# Minibinder substitutions against a bacterial DUF4286 family protein

The target was a DUF4286 family protein from bacteria.

Target sequence: MDKETRGLMLNMATVDPAHEDEFNRWYHDEHIPDVRERFPQITRVRRYRATDGQEPRYLVVYEYDVSDEDELNRLISADHPMRKELWRLYDEAVGSFAQRTRRAFWQVYP

Starting binder sequence: DRAFRQLLDEALAENPEPVGELSPEGRAEFVAELEAFYREYIRPLLDPNDPDAPPSPSGVHMFLMFAKTVVKKLRARQQ

A model of the two together, with the target as the first chain:
């Protein structure tokens, strides 16, 4: 029986180039572990850099193992208390030199 | 609510000192915040046809992480 990930949450970031190494190190060493600890439904995290030199220059993809879109939407909601805590930590650590947008998607193919 | 009681008991067992240091009002708020979180994020995932089934391991983990976050917040507010 194979585990299927049907929901994604994408975070795209615009980062001050002067702080890019700091942003990446913090993201990998602190942020992703913090996110995964609070959202055990996340099955995989991958980060990507834009290849065209345009902002937002970074993308992180969080794959969620959840039953339906309602569950996904509850976990990614701005009102979720653990989401609020992670946003506070983000703003405290990198908010002065990074901005982000995020969007969730439900799998429609395969 | 049996599932909530079990989760609350586990959260208390994992955080005895921080919860014990809360005022009576802080402890009441701790319980209220955990119940609201349970109702919104845990209860919808429980099997309605088996009210005695325990929450999933992911649900338990998420609840306990929330409990740690809440007690830390409430203790900081008392200082």
């Amino acid at each position: 029986m194979d585990k299927e990930t049907r929901g994604l949450m994408l975070n795209m970031a615009t980062v001050d180039p002067a702080h890019e190494d700091e942003f990446n190190r913090w993201y990998h060493d602190e942020h992703i572990p913090d996110v995964r600890e609070r959202f055990p439904q996340i099955t995989r995290v991958r980060r990507y850099r834009a290849t065209d030199g345009q902002e937002p220059r970074y993308l992180v993809v969080y794959e969620y193992d959840v039953s339906d879109e309602d569950e996904l939407n509850r976990l990614i909601s701005a009102d979720h208390p653990m989401r609020k805590e992670l946003w506070r930590l983000y703003d405290e650590a990198v908010g002065s030199f990074a901005q982000r947008t995020r969007r969730a998607f439900w799998q429609v193919y395969p | 609510d049996r599932a909530f009681r079990q989760l609350l008991d586990e959260a208390l067992a994992e955080n005895p000192e921080p919860v014990g240091e809360l005022s009576p009002e802080g402890r009441a708020e701790f319980v209220a915040e955990l119940e609201a979180f349970y109702r919104e994020y845990i209860r919808p995932l429980l099997d309605p046809n088996d009210p005695d089934a325990p929450p999933s391991p992911s649900g338990v983990h998420m609840f306990l992480m929330f409990a740690k976050t809440v007690v830390k917040k409430l203790r900081a507010r008392q200082q």

All structures and effects on binding described here were computed, and none has been tested by experiment.

## Trial 1: F37V, P44E, F66R

In the starting design, the initial reference, binder F37 lay against target H80 and P81, binder P44 against target R74, and binder F66 against target P81 and M82. The variant was expected to be a weaker binder and was discarded. It could not be placed reliably on the target. Removing both rings around target P81 probably cost nonpolar contact, although the three effects could not be separated.

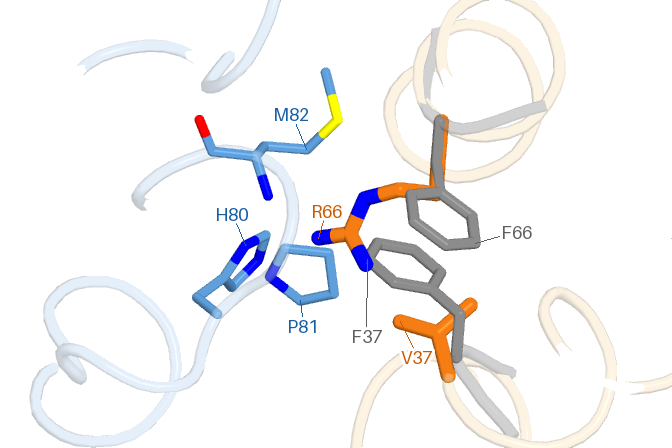
Binder F66R and F37V superimposed on the earlier pose near target H80, P81 and M82, with old side chains gray, new ones orange and target residues blue. Each close-up shows one of several predicted models, with close polar atoms joined by dashes; the discussion ignores those that don't recur across predictions.

## Trial 2: Y41H, H61F, M62A

Binder Y41 touched target R74, H80 and P81. On the binder's fourth helix, H61 met target P40 and hydrogen-bonded to the target E37 backbone, while M62 contacted target P40 and L75. A weaker binder was expected, and the reference stood. The binding geometry was uncertain, but alanine has little of methionine's reach and phenylalanine cannot form histidine's hydrogen bond.

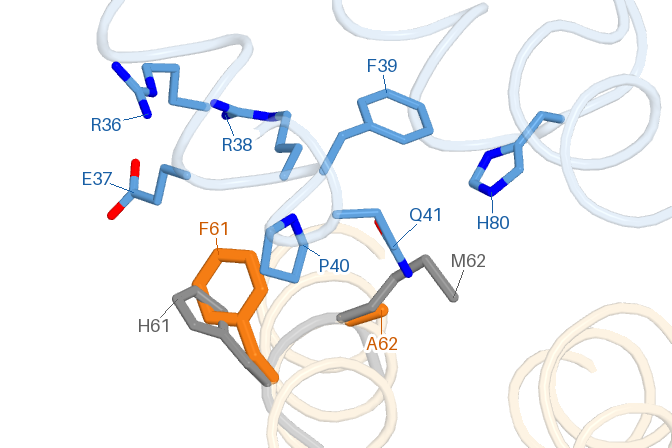
Binder H61F and M62A overlaid on the earlier pose, with target R36 through Q41 and H80.

## Trial 3: H61R

This substitution altered only binder H61, the residue bonded to the target E37 backbone and resting on target P40. The variant was expected to be a stronger binder and became the reference. Binder R61 kept the P40 contact but lost the hydrogen bond, which was evidently dispensable. Arginine's charge may suit the vicinity of the acidic target E37, but no salt bridge appeared, and the contacts left the gain unexplained.

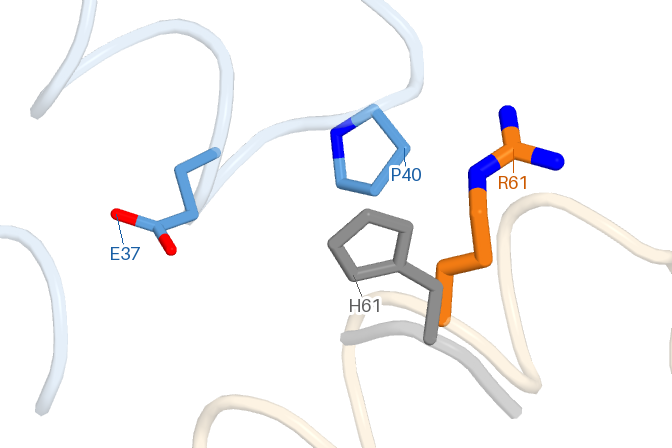
Binder H61R beside target E37 and P40.

## Trial 4: R5E, G59N, M65F

Binder R5, in the first helix, and G59, in the fourth, had no lasting contact with the target, while binder M65 lay against target E37 and R38. Together the substitutions were expected to give a much stronger binder, and all three were carried forward.

Binder N59 formed a hydrogen bond to target Q41, a natural pairing of two amides. Binder F65 kept the methionine's partners and also reached target M82, plausibly because its broad ring covered more surface. Binder E5 still made no persistent contact. The additions at 59 and 65 offered the likeliest explanation, though neither was tested alone.

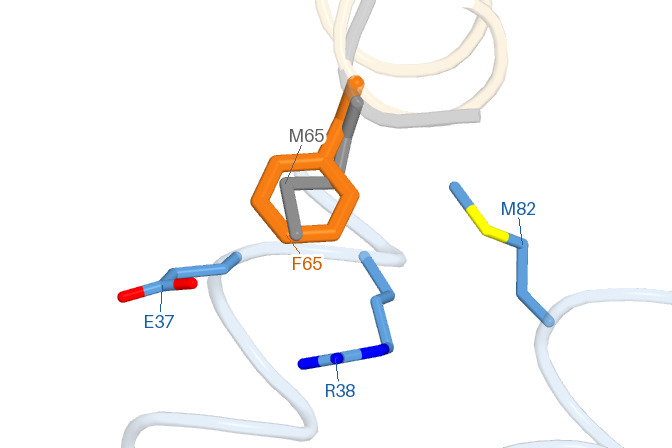
Binder M65F with target E37, R38 and M82.

## Trial 5: Y41F, P44N, F66M

Binder Y41 and P44 shared target R74, and binder Y41 and F66 shared target P81. This combination was expected to be a far weaker binder and was dropped. No dependable complex emerged. Although Y41F and F66M preserved hydrophobic character, the tyrosine hydroxyl, the rigid proline or the flat phenylalanine ring may each have mattered.

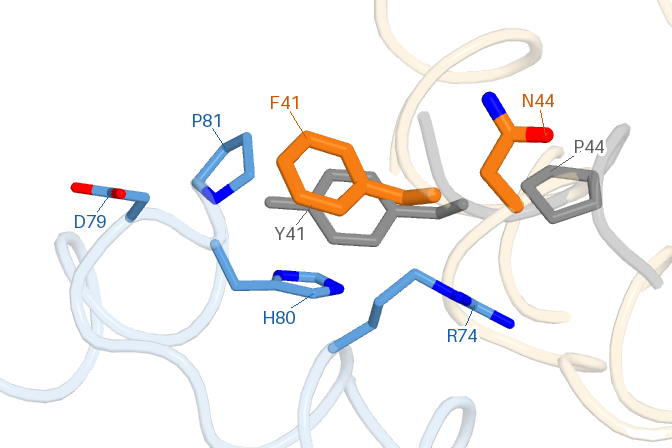
Binder Y41F and P44N placed on the earlier pose near target R74, D79, H80 and P81.

## Trial 6: P44D, N59H, M62Y

Binder P44 rested on target R74, binder N59 bonded to target Q41, and binder M62 bridged target P40 and L75. The reference was retained, as a much weaker binder was expected. The variant's position on the target was doubtful. A rigid tyrosine may have fitted poorly in the space occupied by flexible methionine, and histidine may not have reproduced the amide's bond.

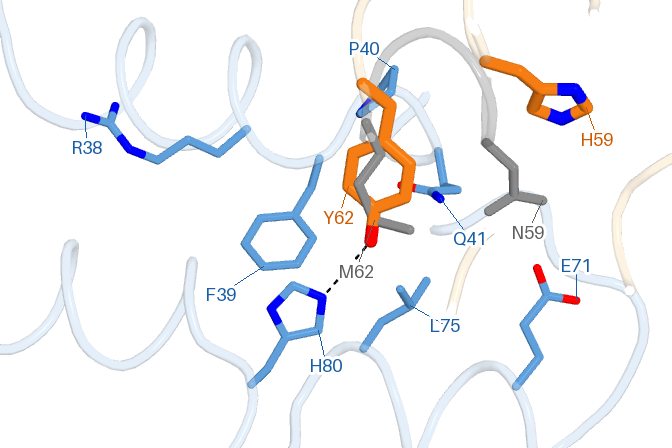
Binder M62Y and N59H with target R38 through Q41, E71, L75 and H80.

## Trial 7: F37Q, E40W, Y41D

All three sites lay in the binder's third helix, where F37 and Y41 covered target H80 and P81, and E40 only grazed target R74. The variant was expected to be a substantially weaker binder and was set aside. Its pose was unresolved. Exchanging two aromatic rings for polar groups probably stripped the cover from target P81, with no evident rescue by tryptophan at the edge.

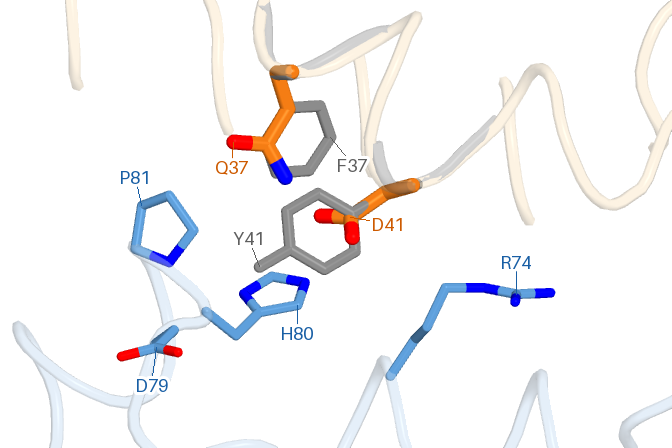
Binder Y41D and F37Q superimposed on the earlier pose beside target R74, D79, H80 and P81.

## Trial 8: E40D, L45K, R61M

Binder E40 made marginal contact with target R74, binder L45 touched target E71, and binder R61 touched target P40. These substitutions were expected to yield a far weaker binder, and none was kept. No trustworthy pose was available to explain the loss. Lysine might have paired with target E71, but it also brought positive charge near target R74, and R61M removed the arginine favored in trial 3.

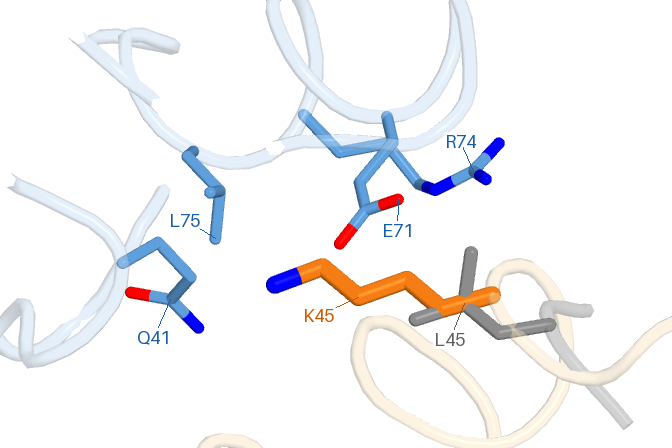
Binder L45K overlaid on the earlier pose, with target Q41, E71, R74 and L75.

## Trial 9: L45E

Binder L45, which lay against target E71, was replaced alone. The variant was expected to be about as strong a binder as the reference, which stayed in place. Binder E45 kept the E71 contact and formed a salt bridge with target R74, while binder Y41 gained a hydrogen bond to the target D79 backbone. However, the new carboxylate sat near the like charges of target D68 and E71, so repulsion probably offset the attraction.

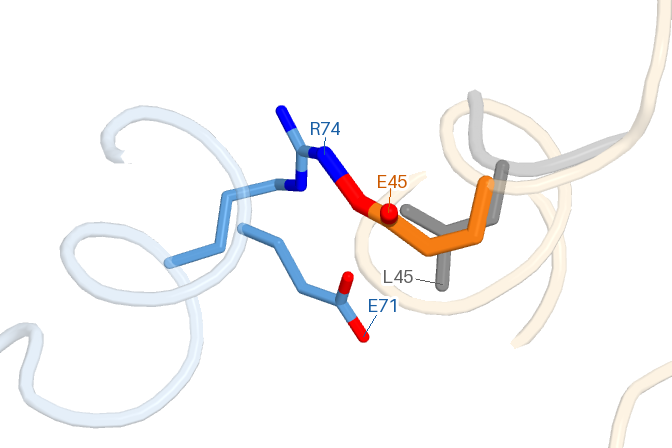
Binder L45E with target E71 and R74.

## Trial 10: Q6R, P18E, L45V

Binder Q6 and P18, in the first and second helices, had no consistent target partners, and binder L45 touched target E71. A stronger binder was expected, and this variant became the reference. Binder V45 preserved the E71 contact, while R6 and E18 made no stable contacts. A compact, neutral side chain may suit this site of mixed charge, or the other two substitutions may have acted through the binder's fold. The contacts did not settle which.

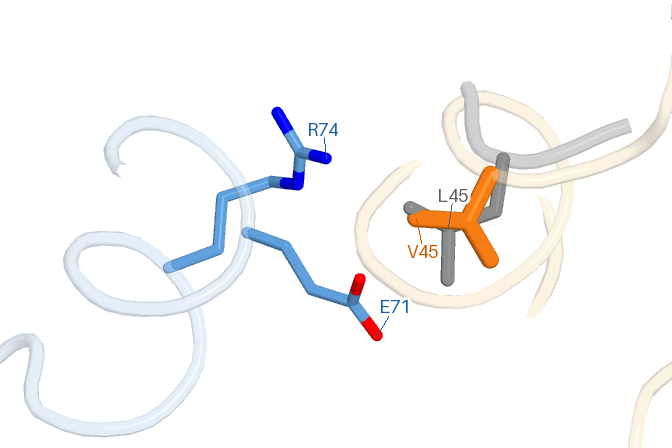
Binder L45V next to target E71 and R74.

## Trial 11: P44I, S58I, N59H

Binder P44 touched target R74. Binder S58 lay against target P40 and Q41 and hydrogen-bonded to the P40 backbone, while binder N59 bonded to Q41. The variant was expected to be a much weaker binder and was not adopted.

Both isoleucines kept their predecessors' packing partners, and binder T69 gained contact with target M82. However, binder I58 had no hydroxyl for the backbone bond, and binder H59 bonded to target E71 instead of Q41. Losing both hydrogen bonds to this target loop was a plausible cause, though P44I may have contributed.

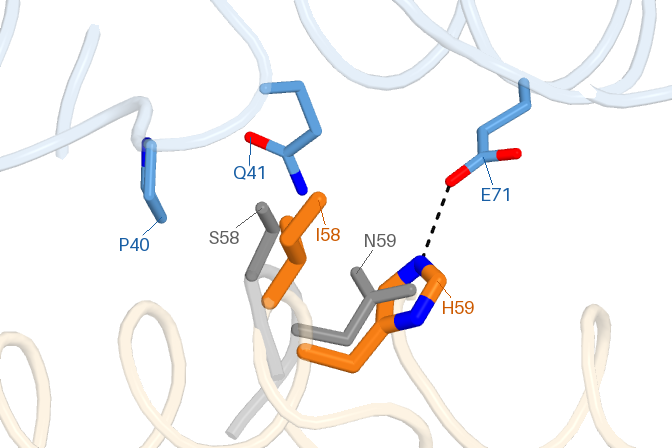
Binder S58I and N59H with target P40, Q41 and E71.

## Trial 12: Y41S, N59Q, M62S

In the reference, binder Y41 contacted target R74, H80 and P81 and bonded to the H80 backbone. Binder N59 bonded to target Q41, and binder M62 touched target P40, L75 and M82. The expectation was a far weaker binder, so the reference remained. The complex could not be modeled with certainty. Two small serines probably left gaps, and the longer glutamine may have misplaced its amide.

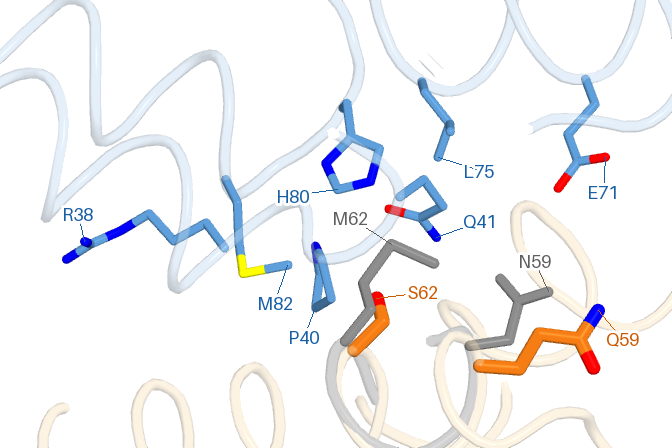
Binder M62S and N59Q placed on the earlier pose, with target R38, P40, Q41, E71, L75, H80 and M82.

## Trial 13: F37Y, Y41H, V45L

Binder F37 covered target H80, P81 and M82, binder Y41 bonded to the target H80 backbone, and binder V45 touched target E71. The variant was expected to be a considerably weaker binder and was discarded. It had no reliable pose. Because leucine at 45 had been compatible with earlier references, the ring changes were likelier causes: tyrosine added a hydroxyl near nonpolar surface, and histidine shortened the reach from position 41.

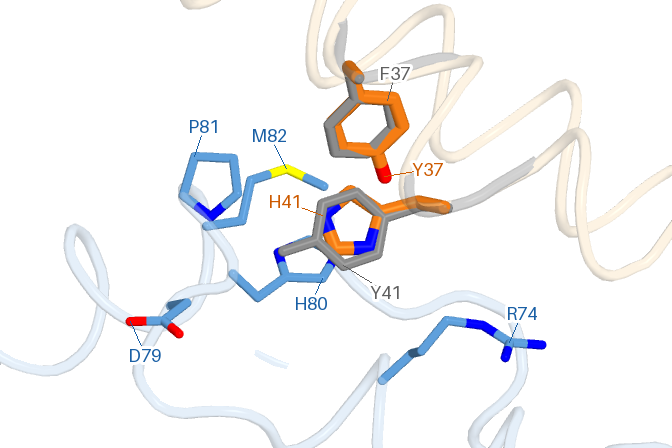
Binder Y41H and F37Y superimposed on the earlier pose near target R74 and D79 through M82.

## Trial 14: F37Q, F66L, T69K

Binder F37 and F66 both lay against target P81 and M82, whereas binder T69 only brushed target E85. A much weaker binder was expected, leaving the reference unchanged. The variant's placement was uncertain. As in trial 1, both phenylalanines were removed, and any attraction between lysine and target E85 apparently failed to compensate.

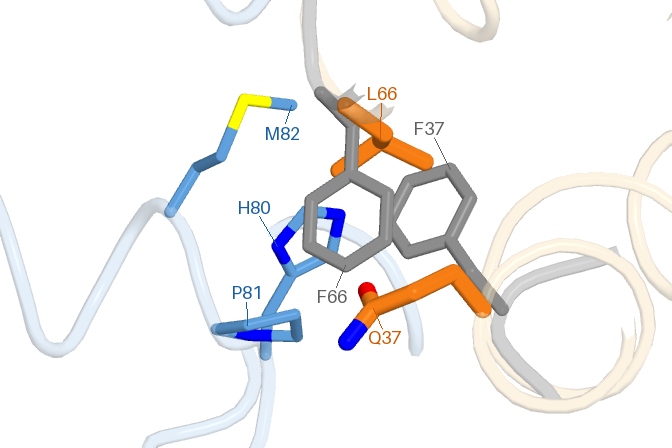
Binder F37Q and F66L overlaid on the earlier pose beside target H80, P81 and M82.

## Trial 15: F37Y, Y41S, F65Q

Binder F37 and Y41 met target H80 and P81, while binder F65 spanned target E37, R38 and M82. This variant was expected to be a far weaker binder and was not carried forward. No convincing binding mode was found. Two rings were lost and another became more polar, which probably eroded nonpolar contact from both interface helices.

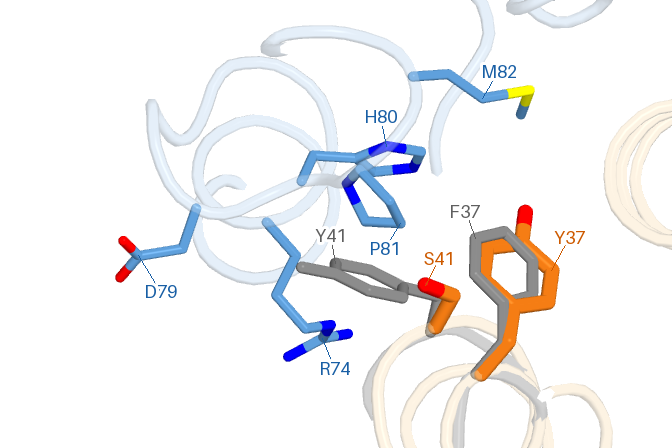
Binder Y41S and F37Y placed on the earlier pose near target R74 and D79 through M82.

## Trial 16: P44Y

Binder P44 touched only target R74. With tyrosine there, the design was expected to be a weaker binder, and the reference was kept. Binder Y44 contacted target E71 as well as R74, and binder E40 gained a salt bridge and a backbone hydrogen bond with R74. These additions did not explain the decline. Proline may have helped shape the binder's third helix in a way that other residues could not.

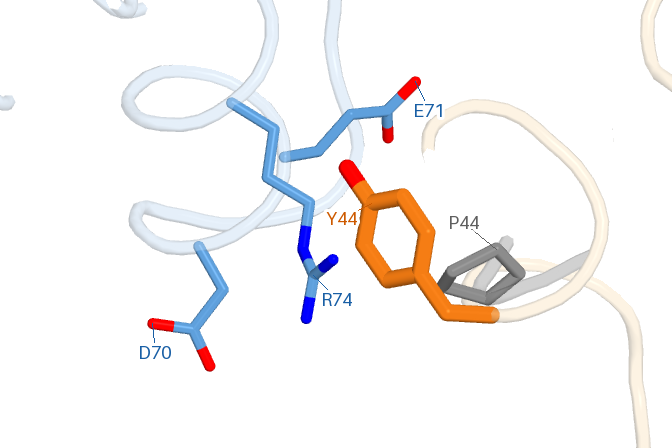
Binder P44Y with target D70, E71 and R74.

## What the predictions favor

The best design came from trial 10 and carried R5E, Q6R, P18E, L45V, G59N, H61R and M65F. It was expected to be a much stronger binder than the starting design, and its interface was modeled with confidence.

Final binder sequence: DRAFERLLDEALAENPEEVGELSPEGRAEFVAELEAFYREYIRPVLDPNDPDAPPSPSNVRMFLFFAKTVVKKLRARQQ

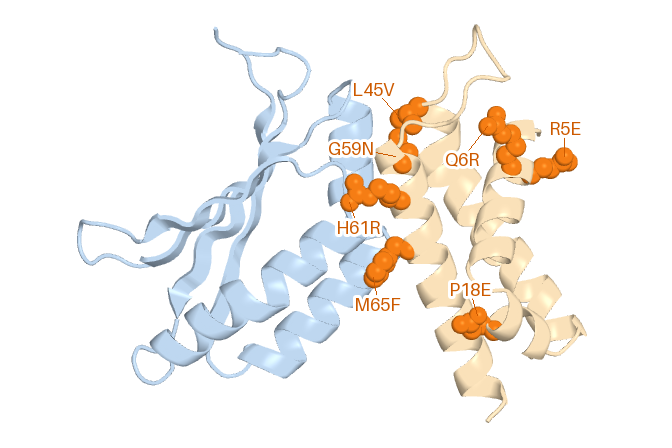
The final complex, with the target pale blue, the binder pale orange and side chains that differ from the start shown as orange spheres.

The predictions favored an aromatic and hydrophobic center. Binder F37, Y41 and F66 surrounded target P81, with Y41 also bonding to the target H80 backbone. Binder M62 spanned target P40, L75 and M82, and binder F65 joined target M82 to E37 and R38. At the target's P40–Q41 loop, the preferred arrangement had small hydrogen-bonding side chains, binder S58 and N59, alongside binder R61. Near target E71 and R74, it had the compact, neutral binder P44 and V45.

The predictions argued against shrinking the central side chains, making them more polar or giving up the hydrogen bonds to the loop, although this evidence came from combined substitutions. Single substitutions showed that extra contacts were not enough: tyrosine at binder position 44 was expected to give a weaker binder, and a salt bridge from position 45 brought no predicted gain beside the target's acidic residues.